# Designing a Minibinder for a Bacillaceae Thioredoxin

The target is a thiol-disulfide isomerase, or thioredoxin, from Bacillaceae. The site spans the loops and helices around its pair of cysteines.

Target sequence: MTTNNRIESKDSFEETIQTEAPVAVEFSAGWCPDCRRLDMFIDDVLNRFDSVPFHKIDTEQLPDITSEQEVMGIPSILVFQNGEKIGHLHSADAKTPGQVSDFFSKYY

Starting minibinder, 69 residues: GEYEDEDEYHYYRIFATYEDENGIHEFEIDMYGTLYTRREVRRLLRFYRRMYRRRKGVDVEFEIIRIDQ

The two are predicted to dock like this:
Amino acid sequence: MTTNNRIESKDSFEETIQTEAPVAVEFSAGWCPDCRRLDMFIDDVLNRFDSVPFHKIDTEQLPDITSEQEVMGIPSILVFQNGEKIGHLHSADAKTPGQVSDFFSKYY
Amino acid sequence: GEYEDEDEYHYYRIFATYEDENGIHEFEIDMYGTLYTRREVRRLLRFYRRMYRRRKGVDVEFEIIRIDQ
């Protein structure tokens, strides 16, 4: 599944991360060259797995959530389960399809 | 002309400095060999400045070096 389902409020974020199935959330911004590079390959990575619920947060739209989740670089991909962060792929490690695929393999 | 086109792509090195109770800290922002425009650099630095203020309570100062080759 490759829908680009954006989270645009704190309430939506809190609801989205409550599922028992792991949920992945990308923190990014449209001006960010590294984020655009990730966007170019992320669908191919997601298609390597049976199902990855995948959402995006614009760090300028939701700066409080970005800070609370300790996102210190973009793009970052975080994985949540039952409201808890269980995975955190820092921007330094999110540069290639292989890096992101290896990260997802821990949860999917 | 003498004015830069802010939407022209260049490589940059960016050094960041802040001070806390343990002294002065310096680090380089990893640009990962990615080309940026000057406008994109300013937005990146705004992100870092916001983050350090929110997470560490410090103001970060930056030195931006454009690499012309």

At the start, a binder loop lies against target Pro33, Asp34, Arg37, Ala92 and Lys95, while the binder's second helix runs past target Trp31, Ile74, Met72 and Glu70. All structures and effects here come from comparing computer predictions, not from measurements.

Each variant mutates the baseline, meaning the best binder so far.

## 1. L35R+R54Y

Problem: What happens if loop residue Leu35 gains a charge while helix residue Arg54 loses one?

Solution: L35R+R54Y is computed to be strongly unfavorable, and the baseline stands. Leu35 only grazes target Pro33, but Arg54 rests on target Pro63 and Ser67 and forms a salt bridge with target Asp64. Tyrosine cannot supply that charge, though the variant has no reliable placement and either mutation could be responsible.

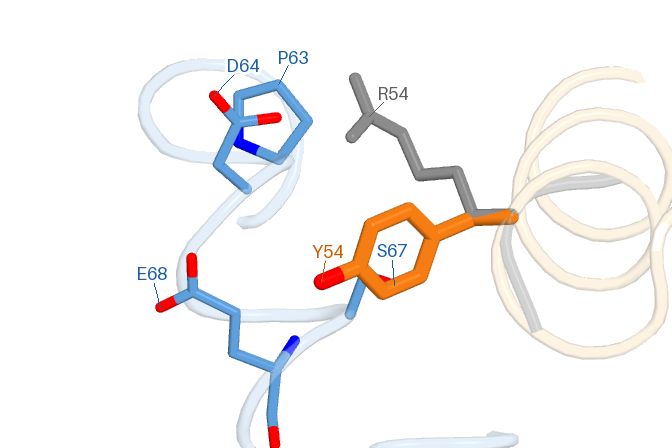
R54Y overlaid on the baseline pose, with the old side chain gray, the new one orange, and target Pro63, Asp64 and Ser67 blue. Only one of the repeated predictions is pictured each time, with dashes for its possible hydrogen bonds; the text goes by what most predictions agree on, which may be fewer bonds.

## 2. Y36R+Y48F

Problem: How does the binder respond to replacing two tyrosines?

Solution: Y36R+Y48F is expected to reduce affinity sharply. In the baseline, loop residue Tyr36 lies against target Pro33, and helix residue Tyr48 just reaches target Met72. The variant cannot be positioned with confidence. Aromatic rings pack well on proline, making Y36R the likelier cause.

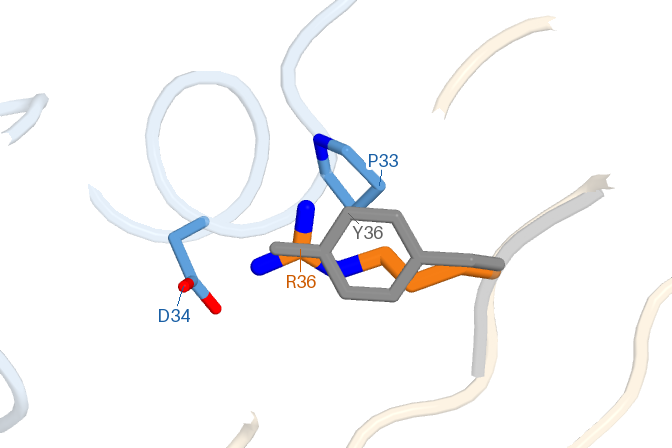
Y36R overlaid on the baseline pose, beside target Pro33 and Asp34.

## 3. Y9I+Y32P

Problem: What if two other tyrosines, both in loops, become isoleucine and proline?

Solution: Y9I+Y32P is computed to be favorable and becomes the baseline. Tyr9 brushes target Arg36, whereas Ile9 makes no consistent contact. Pro32 keeps Tyr32's contact with target Lys95 but gives up target Ala92. Nearby, binder Asp30 gains a salt bridge to target Lys95, and binder Tyr36 meets target Asp34. Proline may shape the loop helpfully, but neither mutation is tested alone.

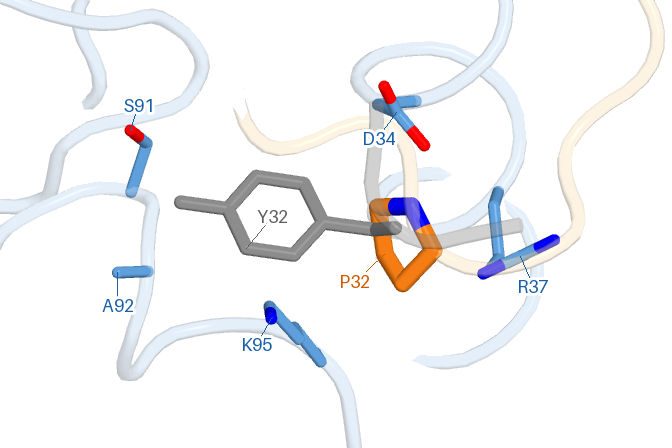
Y32P with target Asp34, Arg37, Ala92 and Lys95.

## 4. E40K+R43K

Problem: What do two lysines do early in the second helix?

Solution: A large reduction in affinity is expected from E40K+R43K, which yields no dependable pose. In the starting design, Glu40 touches target Pro33 and pairs with target Arg36, while Arg43 lies on target Trp31. Lys40 may be repelled by that target arginine, and Lys43 lacks the flat guanidinium group that suits an indole ring.

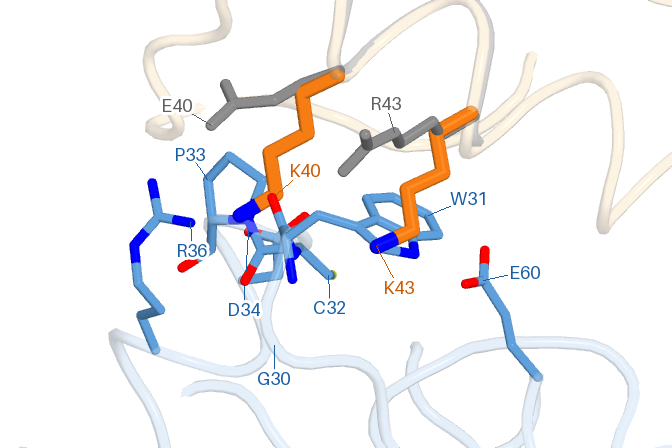
E40K+R43K overlaid on the baseline pose, near target Trp31, Pro33, Arg36 and Glu60.

## 5. F47W

Problem: What follows from enlarging the aromatic ring in the middle of this helix?

Solution: F47W is expected to enhance affinity and is carried forward. Phe47 sits against target Thr59 and the stretch from Val71 to Ile74. Trp47 keeps most of this, reaches target Trp31 and hydrogen-bonds to target Thr59. Its broader ring and NH donor seem to suit this partly polar patch. Elsewhere, binder Asp30 gains a hydrogen bond to target Ser91, while binder Arg46 and Arg50 release target Glu60 and Pro63, respectively.

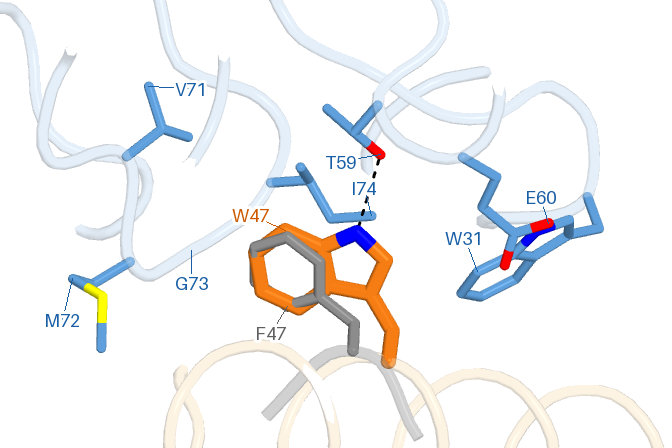
F47W among target Trp31, Thr59, Met72, Gly73 and Ile74.

## 6. D30P

Problem: How does proline compare with aspartate at loop position 30?

Solution: D30P is computed to be favorable and joins the baseline. Asp30 hydrogen-bonds to target Ser91 and the backbone of target Ala92, and pairs with target Lys95. Pro30 simply nestles against target Ser91 and Ala92. These contacts alone do not explain the gain; a stiffer loop or a smaller cost of shedding water might.

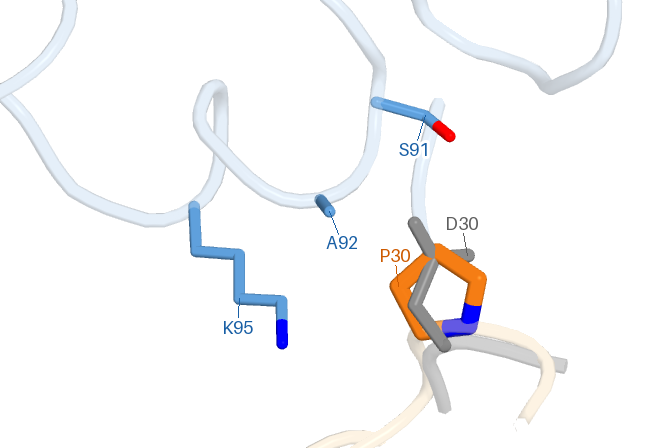
D30P beside target Ser91, Ala92 and Lys95.

## 7. Y36R+K56S

Problem: What does Arg36 do in this loop, paired with serine at helix position 56?

Solution: Y36R+K56S is computed to be highly unfavorable, leaving the binder's placement uncertain. Tyr36 now covers target Pro33 and Asp34 and hydrogen-bonds to the latter, whereas Lys56 scarcely meets target Met72. Suspicion again falls on losing the tyrosine.

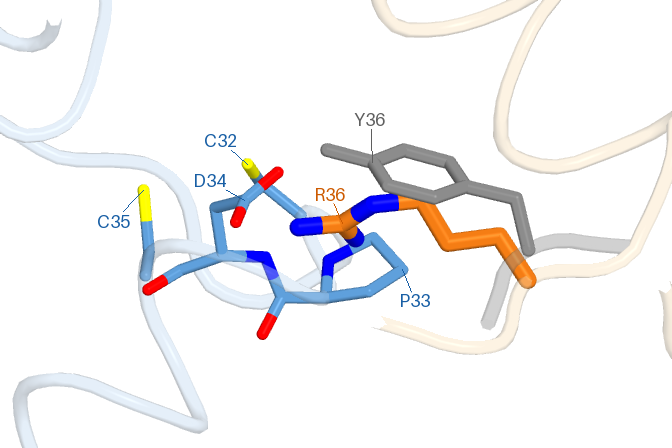
Y36R overlaid on the baseline pose, with target Cys32, Pro33, Asp34 and Cys35.

## 8. R55A

Problem: What happens when helix residue Arg55 is trimmed to alanine?

Solution: R55A is expected to leave affinity about the same, so the baseline stays. Arg55 contacts target Met72 and forms a salt bridge with target Glu70; Ala55 touches target Ser67 and Met72, and other contacts shift. The salt bridge appears dispensable.

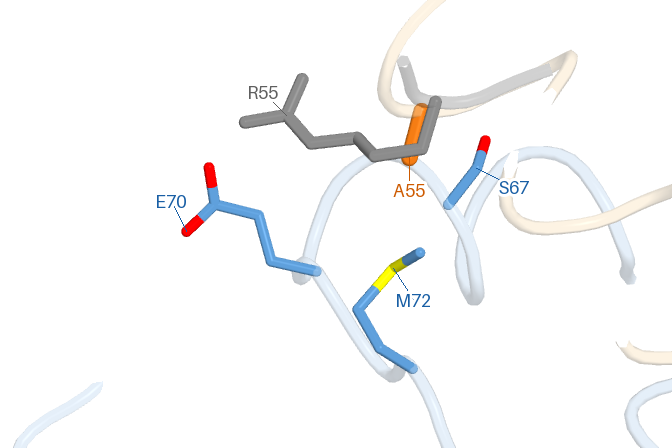
R55A with target Ser67, Glu70 and Met72.

## 9. Y36N

Problem: Can asparagine stand in for the loop's Tyr36?

Solution: Y36N alone is expected to reduce affinity greatly, and no trustworthy pose emerges. Asparagine can form hydrogen bonds, but it lacks the ring that covers target Pro33 and may be too short to reach target Asp34. Together with both Y36R variants, this suggests that the tyrosine anchors the loop.

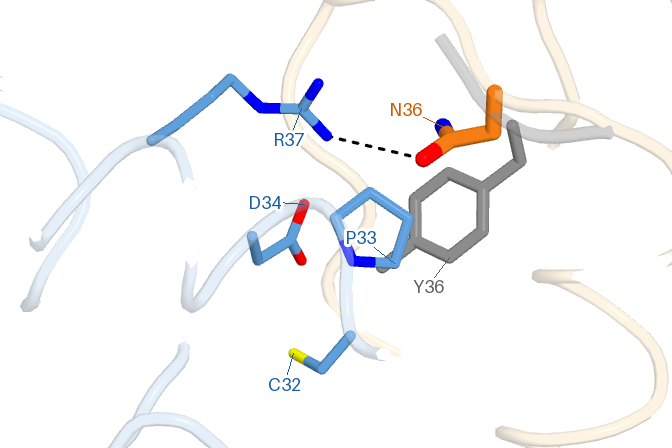
Y36N near target Pro33, Asp34 and Arg37.

## 10. M31I

Problem: What does a branched side chain do at loop position 31?

Solution: M31I is computed to be roughly neutral and is not kept. Met31 skims target Asp34, and Ile31 similarly skims target Asp34 and Lys95. Binder Pro30 gains a backbone hydrogen bond to target Lys95, while binder Pro32 loses its own to target Arg37, so the changes may cancel.

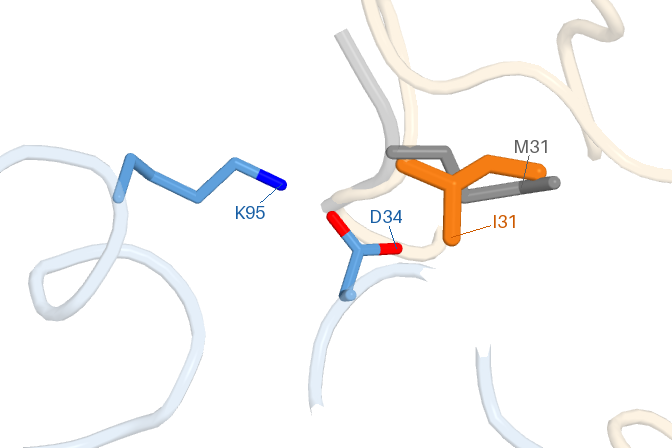
M31I beside target Asp34 and Lys95.

## 11. R55D

Problem: What if the charge at helix position 55 is reversed?

Solution: R55D is computed to be strongly unfavorable. Asp55 still touches target Met72 but loses target Glu70, and binder Trp47 loses contact with target Val71. Because alanine also lacks the salt bridge and is tolerated, the likelier explanation is repulsion between the new carboxylate and target Glu70.

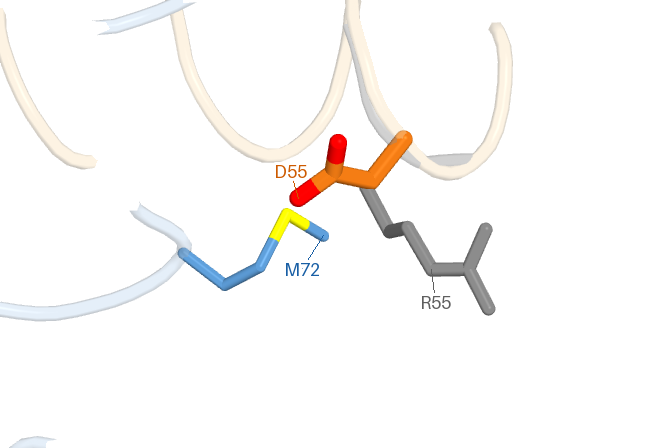
R55D near target Met72, with the baseline binder overlaid on the variant's pose.

## 12. E40Q

Problem: Does helix position 40 need its negative charge?

Solution: Little change in affinity is expected from E40Q, and the baseline keeps Glu40. Both side chains lie against target Pro33, and Gln40 adds a hydrogen bond to the backbone of target Trp31. A neutral residue of similar shape apparently serves equally well.

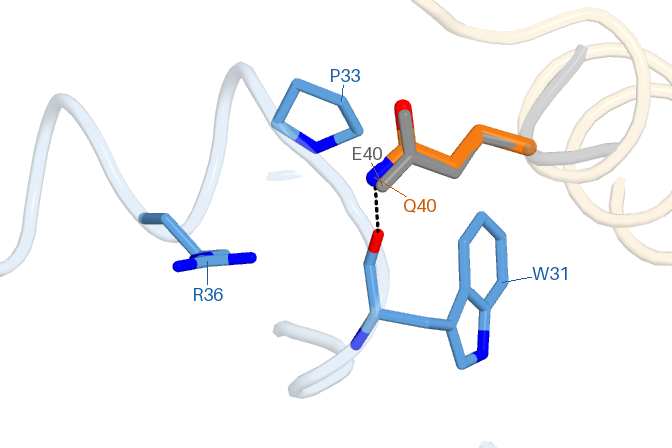
E40Q with target Trp31, Pro33 and Arg36.

## 13. W47N+R55K

Problem: How does the helix fare with asparagine at 47 and lysine at 55?

Solution: W47N+R55K is expected to reduce affinity severely, with no credible placement on the target. Asparagine is too small to match Trp47's spread across target Trp31, Thr59 and Val71 to Ile74. Lysine preserves the charge that Arg55 offers target Glu70, so W47N is the probable cause.

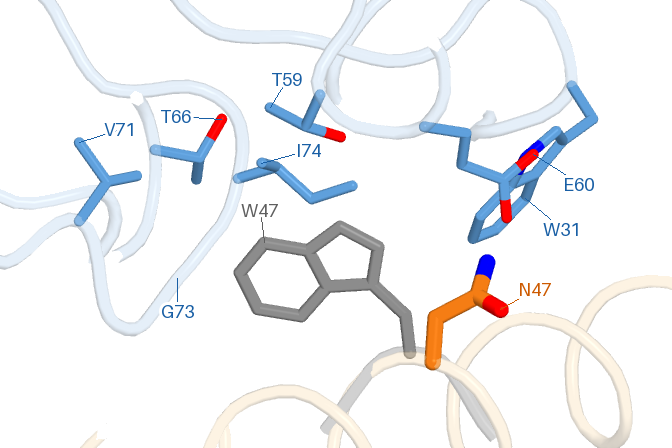
W47N overlaid on the baseline pose, among target Trp31, Thr59, Val71 and Ile74.

## 14. P30E+R54Y

Problem: What comes of combining glutamate in the loop with tyrosine in the helix?

Solution: P30E+R54Y is computed to be very unfavorable. Glu30 retains target Ala92 but loses target Ser91. Tyr54 retains target Ser67 but loses target Pro63 and the salt bridge to target Asp64. Binder Leu44 also leaves target Ile74. Both variants containing R54Y fare poorly, though neither isolates it.

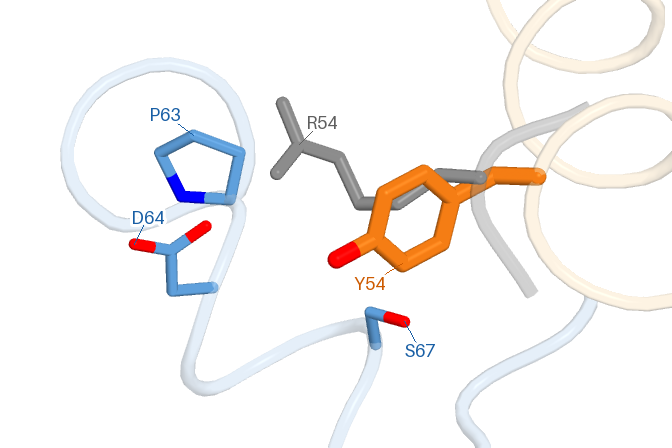
R54Y beside target Pro63, Asp64 and Ser67.

## 15. T34I+E40K

Problem: What if loop residue Thr34 turns nonpolar while helix residue Glu40 turns positive?

Solution: T34I+E40K is expected to reduce affinity steeply, and its pose is unresolved. Both original residues touch target Pro33, and Thr34 hydrogen-bonds to target Asp34 and Arg37. Losing its hydroxyl could matter, but E40K also appears in variant 4, so the blame cannot be assigned.

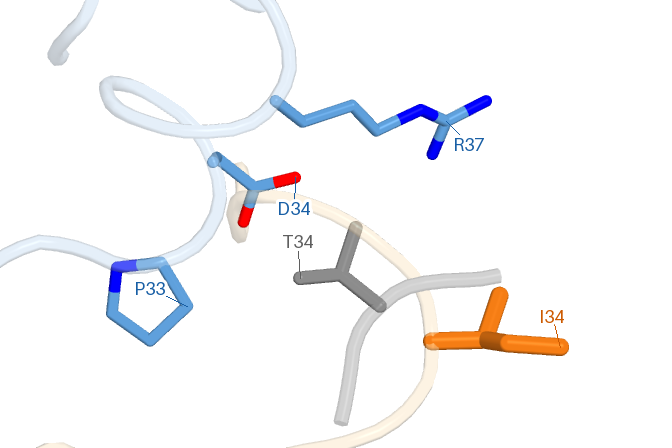
T34I overlaid on the baseline pose, with target Pro33, Asp34 and Arg37.

## 16. R55H

Problem: How does histidine behave at helix position 55?

Solution: R55H is computed to be about neutral and is not adopted. Like Arg55, His55 contacts target Glu70 and Met72, but it trades the salt bridge for a hydrogen bond to the backbone of target Ser67. Positive charge again seems optional here.

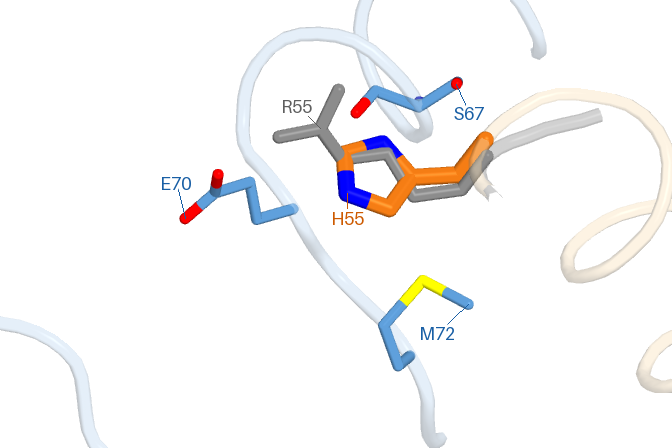
R55H with target Ser67, Glu70 and Met72.

## 17. L44I

Problem: Does it matter where the side chain branches at helix position 44?

Solution: L44I is computed to be strongly unfavorable. Leu44 spans target Trp31 and Ile74, whereas Ile44 reaches only the tryptophan. Despite some new contacts elsewhere, binder Pro30 leaves target Ser91 and Ala92, and binder Pro32 loses its backbone hydrogen bond to target Arg37. Branching nearer the backbone may alter how the whole binder sits.

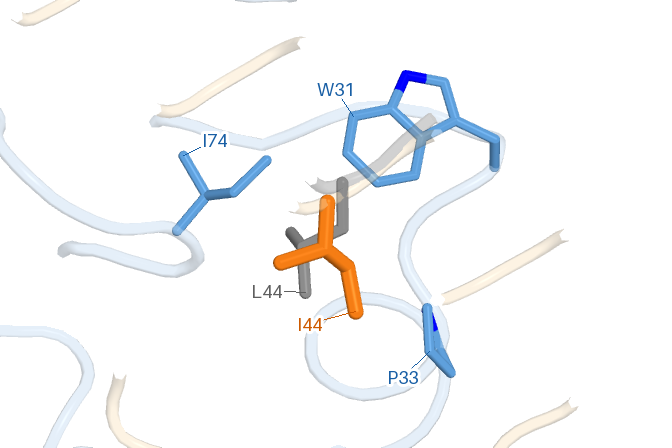
L44I among target Trp31, Pro33 and Ile74.

## 18. L35M+L44Q

Problem: What happens when loop Leu35 becomes methionine and helix Leu44 becomes glutamine?

Solution: L35M+L44Q is expected to reduce affinity substantially. Met35 loses Leu35's faint contact with target Pro33. Gln44 keeps target Trp31 but loses target Ile74, and the binder loop again sheds contacts. The resemblance to L44I points toward position 44.

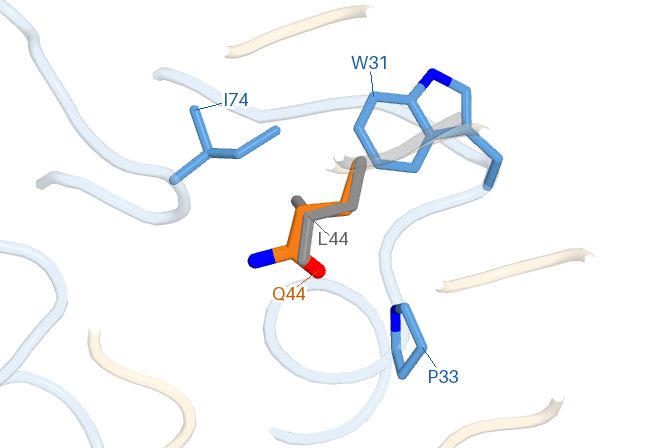
L44Q among target Trp31, Pro33 and Ile74.

## What this target wants

The best design carries Y9I+D30P+Y32P+F47W and is computed to be far more favorable than the start, with a confidently predicted interface.

Final sequence: GEYEDEDEIHYYRIFATYEDENGIHEFEIPMPGTLYTRREVRRLLRWYRRMYRRRKGVDVEFEIIRIDQ

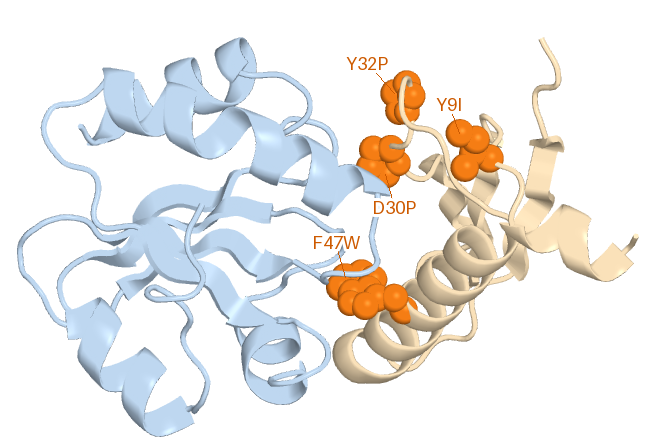
The final complex, with the target pale blue, the binder pale orange and the mutated side chains as orange spheres.

On the binder's helix, the predictions favor tryptophan at 47, covering target Trp31 and Val71 to Ile74 while hydrogen-bonding to target Thr59, and leucine at 44, bridging target Trp31 and Ile74. In the loop, they favor tyrosine at 36 against target Pro33 and Asp34, and proline at 30 against target Ser91 and Ala92. Support for binder Pro32, the hydrogen-bonding Thr34 and the salt-bridging Arg43 and Arg54 comes only from paired mutations.

The predictions tolerate isoleucine at binder position 31, glutamine at 40, and alanine or histidine at 55. They argue against aspartate at 55, isoleucine at 44 and losing the ring at 36, and, less certainly, against lysine at 40, glutamine at 44 or a small polar residue at 47.